The target is an OmpR/PhoB-type domain-containing protein from the Alteromonas/Salinimonas group, possibly just one domain of it. The site combines helical surfaces with a neighbouring strand and loops, and the binder is a nanobody.

Target sequence: MSMHPTSLKYDHTTRTVSNGQGASRVLSPQCAHLLELFLTQENHIVTRKQMREVIWRHNIVSEDMINHLICRLRKELKTLPGETCWQIEAIPKVGYRMLLTEQEKHDIKYWLHRCGSWFSGSE

Starting nanobody: EVQLVESGGGLVQPGRSLTLSCAASVFTLRLYTMGWYRQAPGKQRELVAAISYSMTKYADSVKGRFTISRDNAKNSIYLQMNSLRPEDTALYYCAAESLYSDDEYWGQGTQVTVSS

In silico complex, binder last:
């Protein structure tokens, strides 16, 4: 087992976030869906249209409803103690972007190395 | 708990094609690096193909013949195997590693046999 810097971890089967420092929180269903929407985008950018279609499954959703959900996700993530390893920023005329401090698993070098060692059956 | 179920294996003649499928029970595939491995009798398990977001990787022995793809709506990945050879004969496994946790999952495998 190796100790990693503070990073955001997420288990979608239990809707649980953690920061690798022993603390975890179960997200409300709507916040979990929003987090998953961010994490499934390669660039972690989510448009307001995507939020309406995925979270509410309708396009009759006010800007205030969207802003409140973003605020709720920030609040739930802030309950994790310790160094903040995420940020959600507004992108004018587009939507929101999630920034994560840990990018190890998204780096092409990590992916190529991990596939070679993990999927090859090495222990 | 994620379960992976492979299907689509079988007996085929050399030069023919086969498509393997791997269905995930419950999860969002884009949160995982997914892949296909194979193990022939008496040999070590080896990577065949992997997919993460838009990136793909293939074993040299299958490049140009095999294609991995993902259908997020069906929670499935596929391996299109063209121009099959007897040396492709193996038990093929689907595998998944979470991008955001330490979880990994393996299927039970589906047999592919290429012979006359």
């Amino acid at each position: 087992m190796s100790m990693h810097p503070t990073s955001l971890k997420y288990d979608h089967t239990t809707r649980t976030v953690s920061n690798g420092q022993g603390a975890s929180r179960v997200l409300s269903p709507q916040c979990a869906h929003l987090l998953e929407l961010f994490l499934t985008q390669e660039n972690h950018i989510v448009t307001r249209k995507q939020m309406r279609e995925v979270i509410w499954r309708h396009n009759i959703v006010s800007e205030d409803m969207i802003n409140h959900l973003i605020c709720r996700l920030r609040k739930e993530l802030k309950t994790l103690p310790g160094e903040t390893c995420w940020q959600i920023e507004a992108i004018p005329k587009v939507g929101y972007r999630m920034l994560l401090t840990e990018q190890e698993k998204h780096d092409i070098k990590y992916w190529l190395h991990r596939c070679g060692s993990w999927f090859s059956g090495s222990e | 708990e994620v379960q992976l179920v492979e299907s689509g294996g079988g007996l085929v003649q050399p030069g023919r094609s086969l498509t393997l499928s791997c269905a995930a029970s419950v999860f969002t595939l884009r949160l995982y690096t997914m892949g296909w491995y194979r193990q022939a009798p008496g040999k070590q398990r080896e990577l065949v193909a992997a997919i993460s977001y838009s990136m793909t990787k293939y074993a040299d022995s299958v490049k140009g013949r095999f294609t991995i793809s993902r259908d997020n709506a069906k929670n499935s990945i596929y391996l299109q195997m063209n121009s099959l050879r007897p040396e492709d004969t193996a038990l093929y496994y689907c595998a998944a590693e979470s991008l955001y946790s330490d979880d990994e999952y393996w299927g039970q495998g589906t047999q592919v046999t290429v012979s006359s």

Numbering runs sequentially along each chain, without an antibody scheme. At the start, CDR1 lies against target H12, L39 and T40, CDR2 reaches from target L39 and E42 to I108 and W111, and CDR3 meets both the target strand around Y10 and the stretch from K105 to W118. The structures are predictions, and every effect comes from comparing computed interfaces, with nothing measured.

The first mutant combines Y32I with Y53W and is predicted to bind far worse than the start. Binder Y32 had hydrogen-bonded to target H12, while Y53 bonded to the target's L39 backbone and rested on T40 and E42. Both hydroxyls are gone, but the mutant cannot be placed reliably, so its new contacts are unknown.

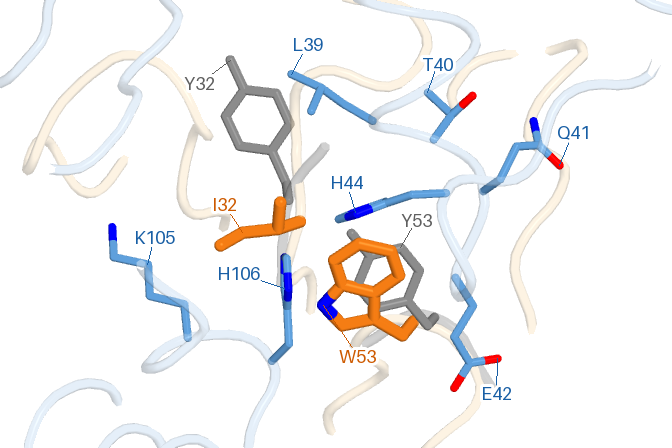
Y53W and Y32I with target L39, T40 and E42, showing old side chains in gray, new ones in orange and target residues in blue. The close-ups each come from a single predicted structure, whose polar contacts are dashed; a bond that most other predictions lack is treated as absent in the text.

T56W with A96W, also made from the start, gives much worse predicted binding. Binder T56 had no steady partner, and A96 only grazed target W118. The tryptophans may be too bulky for these CDR2 and CDR3 positions, though the modelled complex is too uncertain to show it.

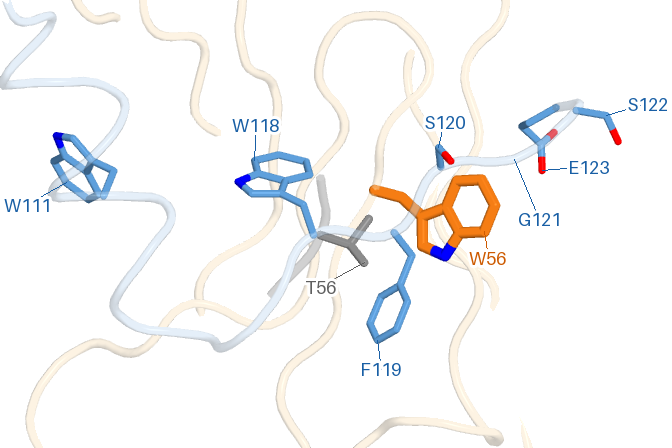
T56W with target W111, W118 and F119.

M55R, in CDR2, is predicted to bind better and becomes the current lead. The methionine lay against target I108, whereas the arginine forms a salt bridge with target E42 and a hydrogen bond to the H106 backbone. Binder S54 also gains a backbone hydrogen bond to E42. A long, positive side chain probably suits this spot because it can reach both the acid and the backbone.

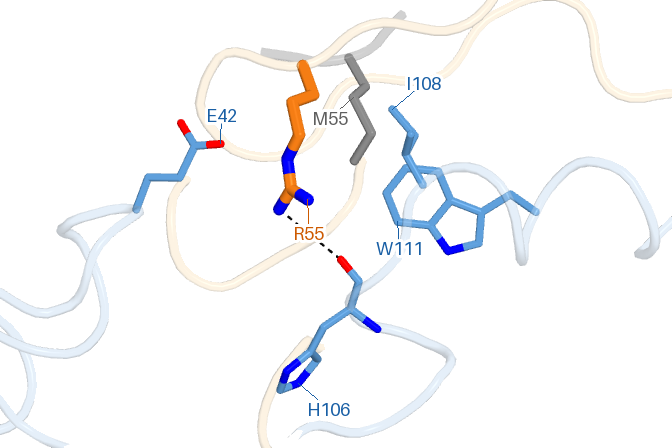
M55R among target E42, H106 and I108.

On that background, Y53I makes predicted binding far worse. Isoleucine has neither the hydroxyl to reach the target's L39 backbone nor a flat ring to cover T40 and E42. No dependable pose emerges, but this single substitution suggests that the interface relies heavily on the tyrosine.

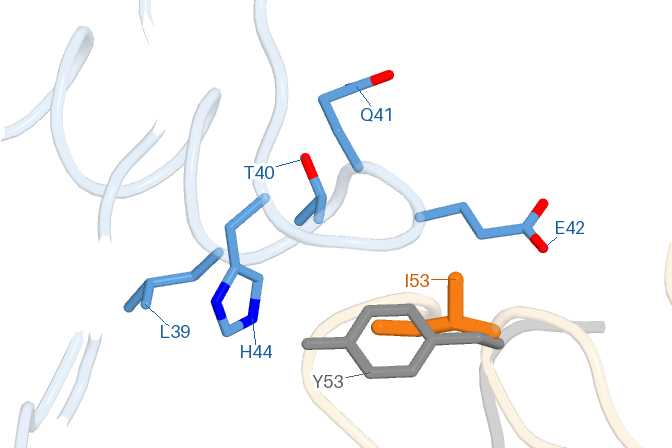
Y53I beside target L39, T40 and E42.

Pairing S52R with Y53N is also predicted to bind far worse than the current lead. Binder S52 only brushed target I108, so arginine adds considerable bulk just as the neighbouring tyrosine ring is removed. Either could be responsible, and the new side chains cannot be located with confidence.

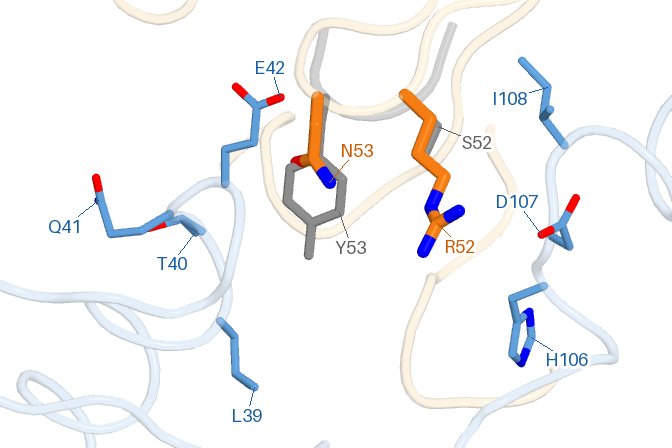
S52R and Y53N with target L39, E42, H106 and I108.

With V26G and S101I, modelled binding is much worse and the docking uncertain. Binder V26 had only glancing contact with target H12 and T13, and S101 bonded through its backbone to target K105. Glycine might loosen CDR1, or the branched isoleucine might distort CDR3.

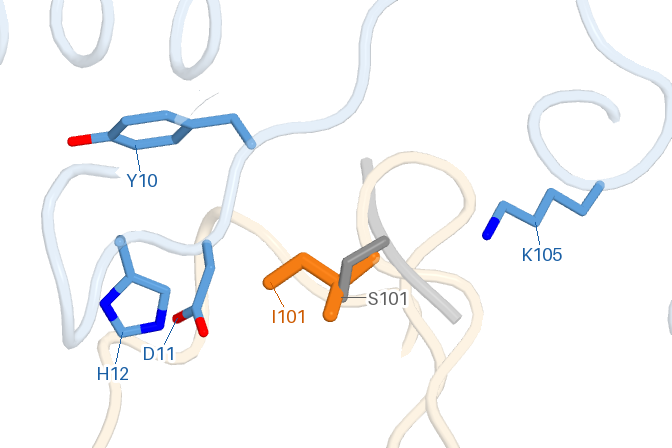
S101I near target Y10, D11, H12 and K105.

T28D together with K57N is predicted to bind better, and both join M55R in the current lead. Binder T28 scarcely reached target H12 and T40, while the aspartate settles against T40. Asparagine 57 touches target I108 and L112, as the lysine did. Elsewhere, binder E97 picks up target K105, and binder Y32 no longer rests on H12. These small shifts do not clearly explain the gain or assign it to either substitution.

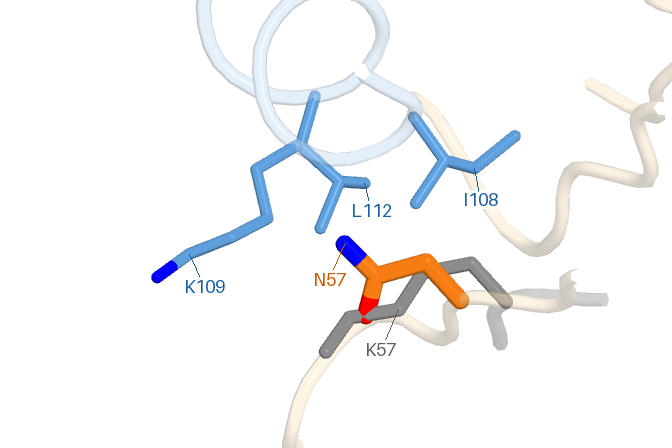
K57N beside target I108, K109 and L112.

The mutant carrying S54N and Y100L is expected to bind far worse, and its position on the target is unresolved. Binder S54 had hydrogen-bonded to target E42. Binder Y100 had paired backbones with target Y10, lain against L39 and H106, and hydrogen-bonded to H44. Leucine remains hydrophobic but cannot make that last bond, which may account for part of the loss.

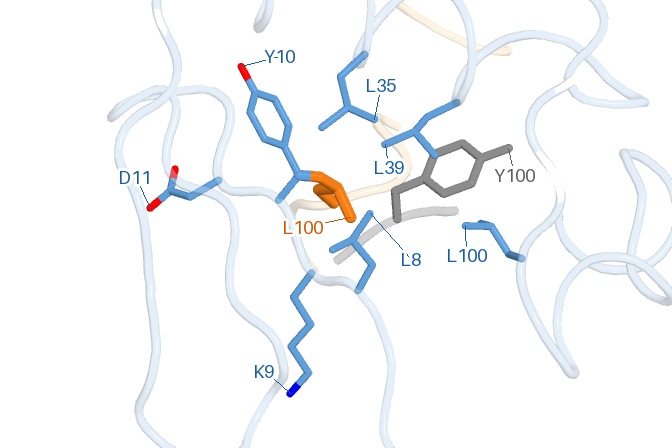
Y100L with target K9, Y10 and L39.

F27Y and T33Y, both in CDR1, leave predicted binding far worse. Binder F27 had leaned on target H12 and E36, and T33 on target W111. A tyrosine may not fit where the small threonine sat, but there is no trustworthy pose to confirm crowding.

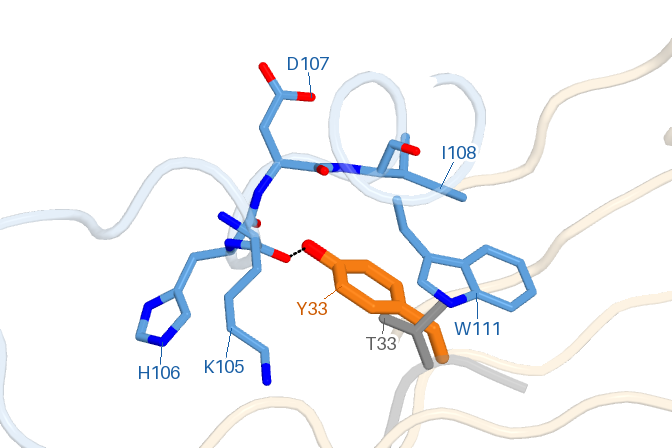
T33Y near target K105, I108 and W111.

Reversing a charge with R55D is predicted to bind worse. The aspartate still touches target I108 but loses the salt bridge to E42 and the bond to the H106 backbone. Arginine thus outranks both a neutral and an acidic residue here, consistent with a preference for positive charge near target E42.

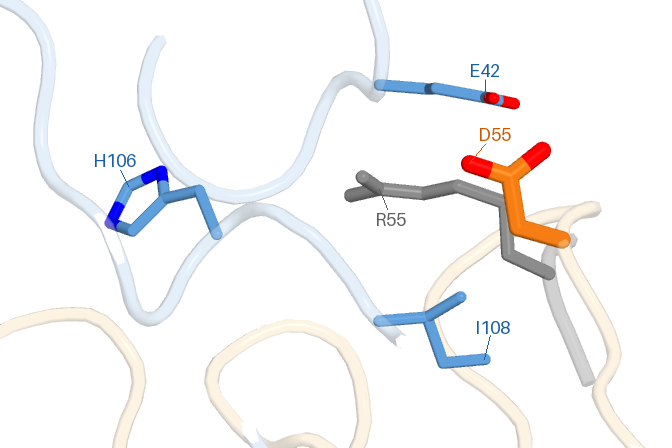
R55D with target E42, H106 and I108.

For T33V with Y53K, the prediction is worse binding. Valine keeps the threonine's contact with target W111, although binder A50 and E97 lose interactions with that ring. Lysine retains the bond to the target's L39 backbone and adds bonds to the Q41 backbone and H44, but no longer covers E42. The added hydrogen bonds apparently do not repay what the pair gives up.

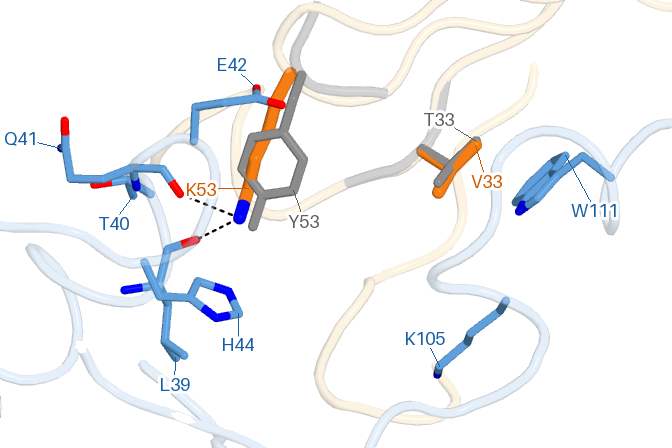
Y53K and T33V with target L39, Q41, H44 and W111.

Y53N alone is predicted to bind worse than the current lead. The short amide still reaches target E42 but lets go of L39, T40 and Q41. The S54 backbone bond and the R55 salt bridge from the binder to E42 also disappear, suggesting that the tyrosine helps hold its CDR2 neighbours in position.

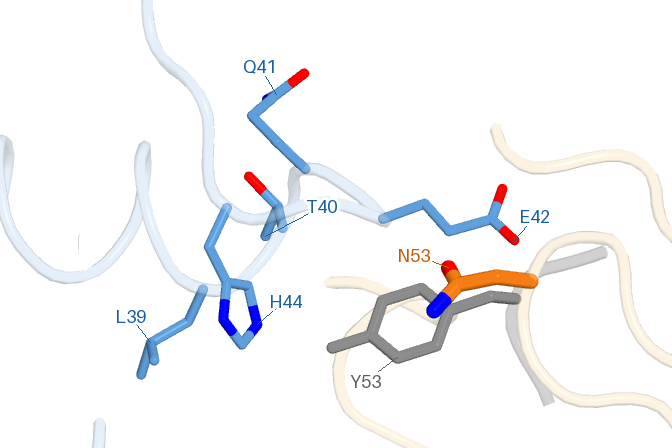
Y53N beside target L39, T40, Q41 and E42.

In CDR3, S98W plus S101M gives far worse computed binding. Both serines had used their backbones to hydrogen-bond to target K105. Larger side chains could disturb the loop shape that allows this, although the mutant's own contacts cannot be read reliably.

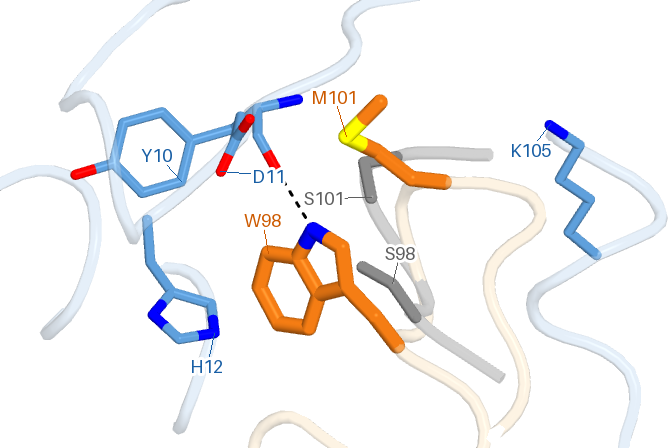
S98W and S101M near target Y10, H12 and K105.

L29I with S52I is predicted to bind better, and both substitutions are carried into the current lead. Binder position 29 has no steady target contact before or after. At 52, a serine that just skimmed target I108 becomes an isoleucine nestled against H106, I108 and W111. New hydrogen bonds link the binder's D28 backbone to target H12 and binder T33 to target W111. Binder W106 reaches target W118, while binder Y37 and A50 lose contacts. Filling the hydrophobic patch at 52 is the likeliest explanation, though I29 may contribute indirectly.

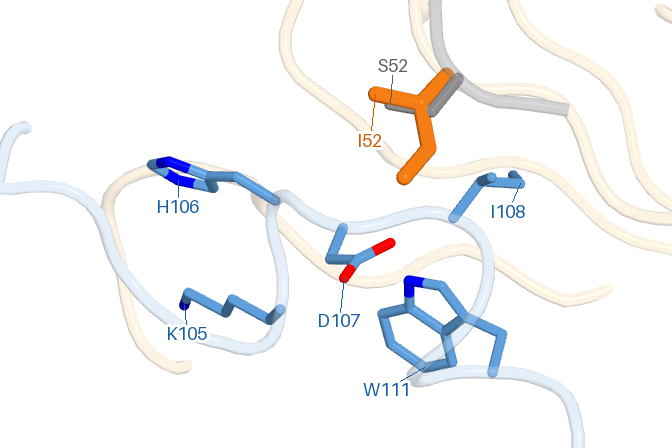
S52I among target H106, I108 and W111.

Y53F removes only a hydroxyl, and predicted binding is worse. The ring still covers target T40, Q41 and E42, but the bond to the L39 backbone is lost, as is the backbone bond from binder S54 to E42. The hydroxyl therefore seems to matter in its own right, perhaps by fixing the ring's position.

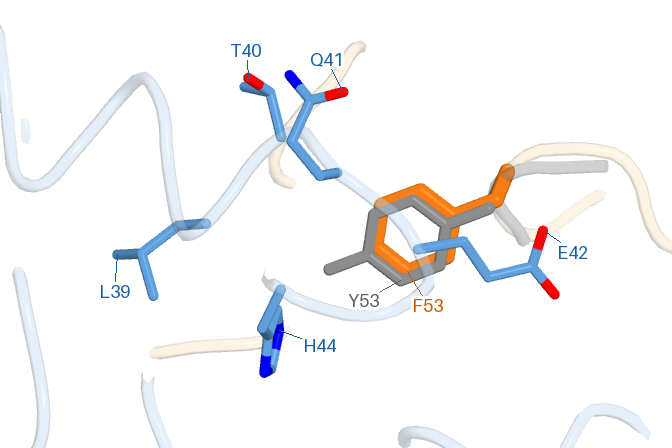
Y53F with target L39, T40, Q41 and E42.

Combining R30I and E97D yields a mutant predicted to bind far worse, with no well-defined placement. Binder R30 had rested on target T40, while E97 lay against target W111 and formed a salt bridge with R114. Aspartate keeps the charge but may fall short of that partner, an effect that cannot be separated from R30I.

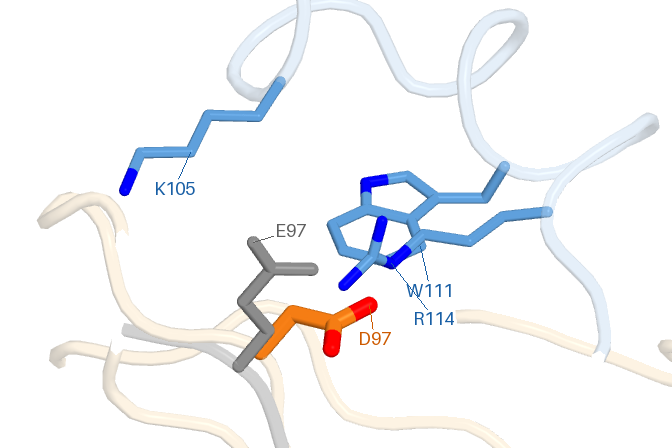
E97D near target K105, W111 and R114.

R30S with S54N is expected to bind worse. Serine 30 preserves the contact with target T40, whereas asparagine 54 gives up the hydrogen bonds to target E42 and hardly meets it. The contacts point to position 54, although neither substitution is tested alone.

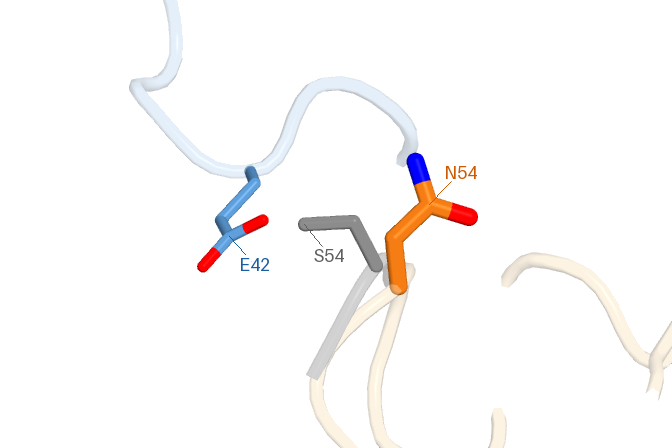
S54N beside target E42.

When S54R accompanies E97I, modelled binding is worse. Despite its complementary charge, arginine 54 only grazes target E42, losing the serine's hydrogen bonds. Isoleucine 97 lies against target W111 and W118 but cannot replace the salt bridge to R114. Either polar loss could explain the result.

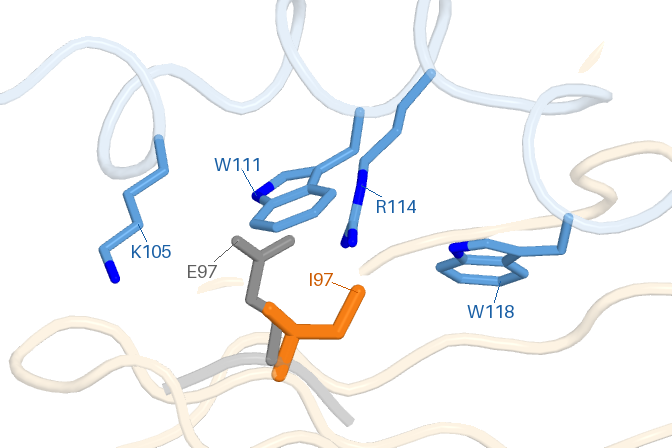
E97I with target W111, R114 and W118.

The best design overall carries T28D, L29I, S52I, M55R and K57N. It is predicted to bind far better than the start, with a confidently modelled interface.

Final nanobody: EVQLVESGGGLVQPGRSLTLSCAASVFDIRLYTMGWYRQAPGKQRELVAAIIYSRTNYADSVKGRFTISRDNAKNSIYLQMNSLRPEDTALYYCAAESLYSDDEYWGQGTQVTVSS

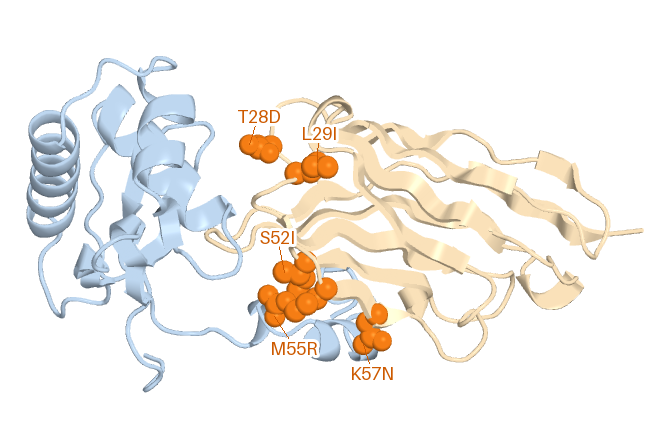
The whole final complex, with the target pale blue, the binder pale orange and side chains that differ from the start as orange spheres.

The predictions favor a binder whose CDR2 closely matches the surface around target E42. The firmest preferences are tyrosine at 53, with its ring over target T40 to E42 and its hydroxyl toward the L39 backbone, and arginine at 55, bridging to E42. Paired substitutions suggest serine at 54 for hydrogen bonds to the same acid, and isoleucine at 52 against target H106, I108 and W111. Binder D28, I29 and N57 belong to favored pairs, but their individual worth is unknown.

On similarly indirect evidence, the predictions favor glutamate at binder 97 for target R114, tyrosine at binder 100 for target L39, H44 and H106, and small residues at binder 33, 98 and 101. The changes to avoid are replacing binder Y53, putting an acid at 55, adding bulk at those small positions, and trading a well-placed hydrogen bond or salt bridge for hydrophobic contact alone.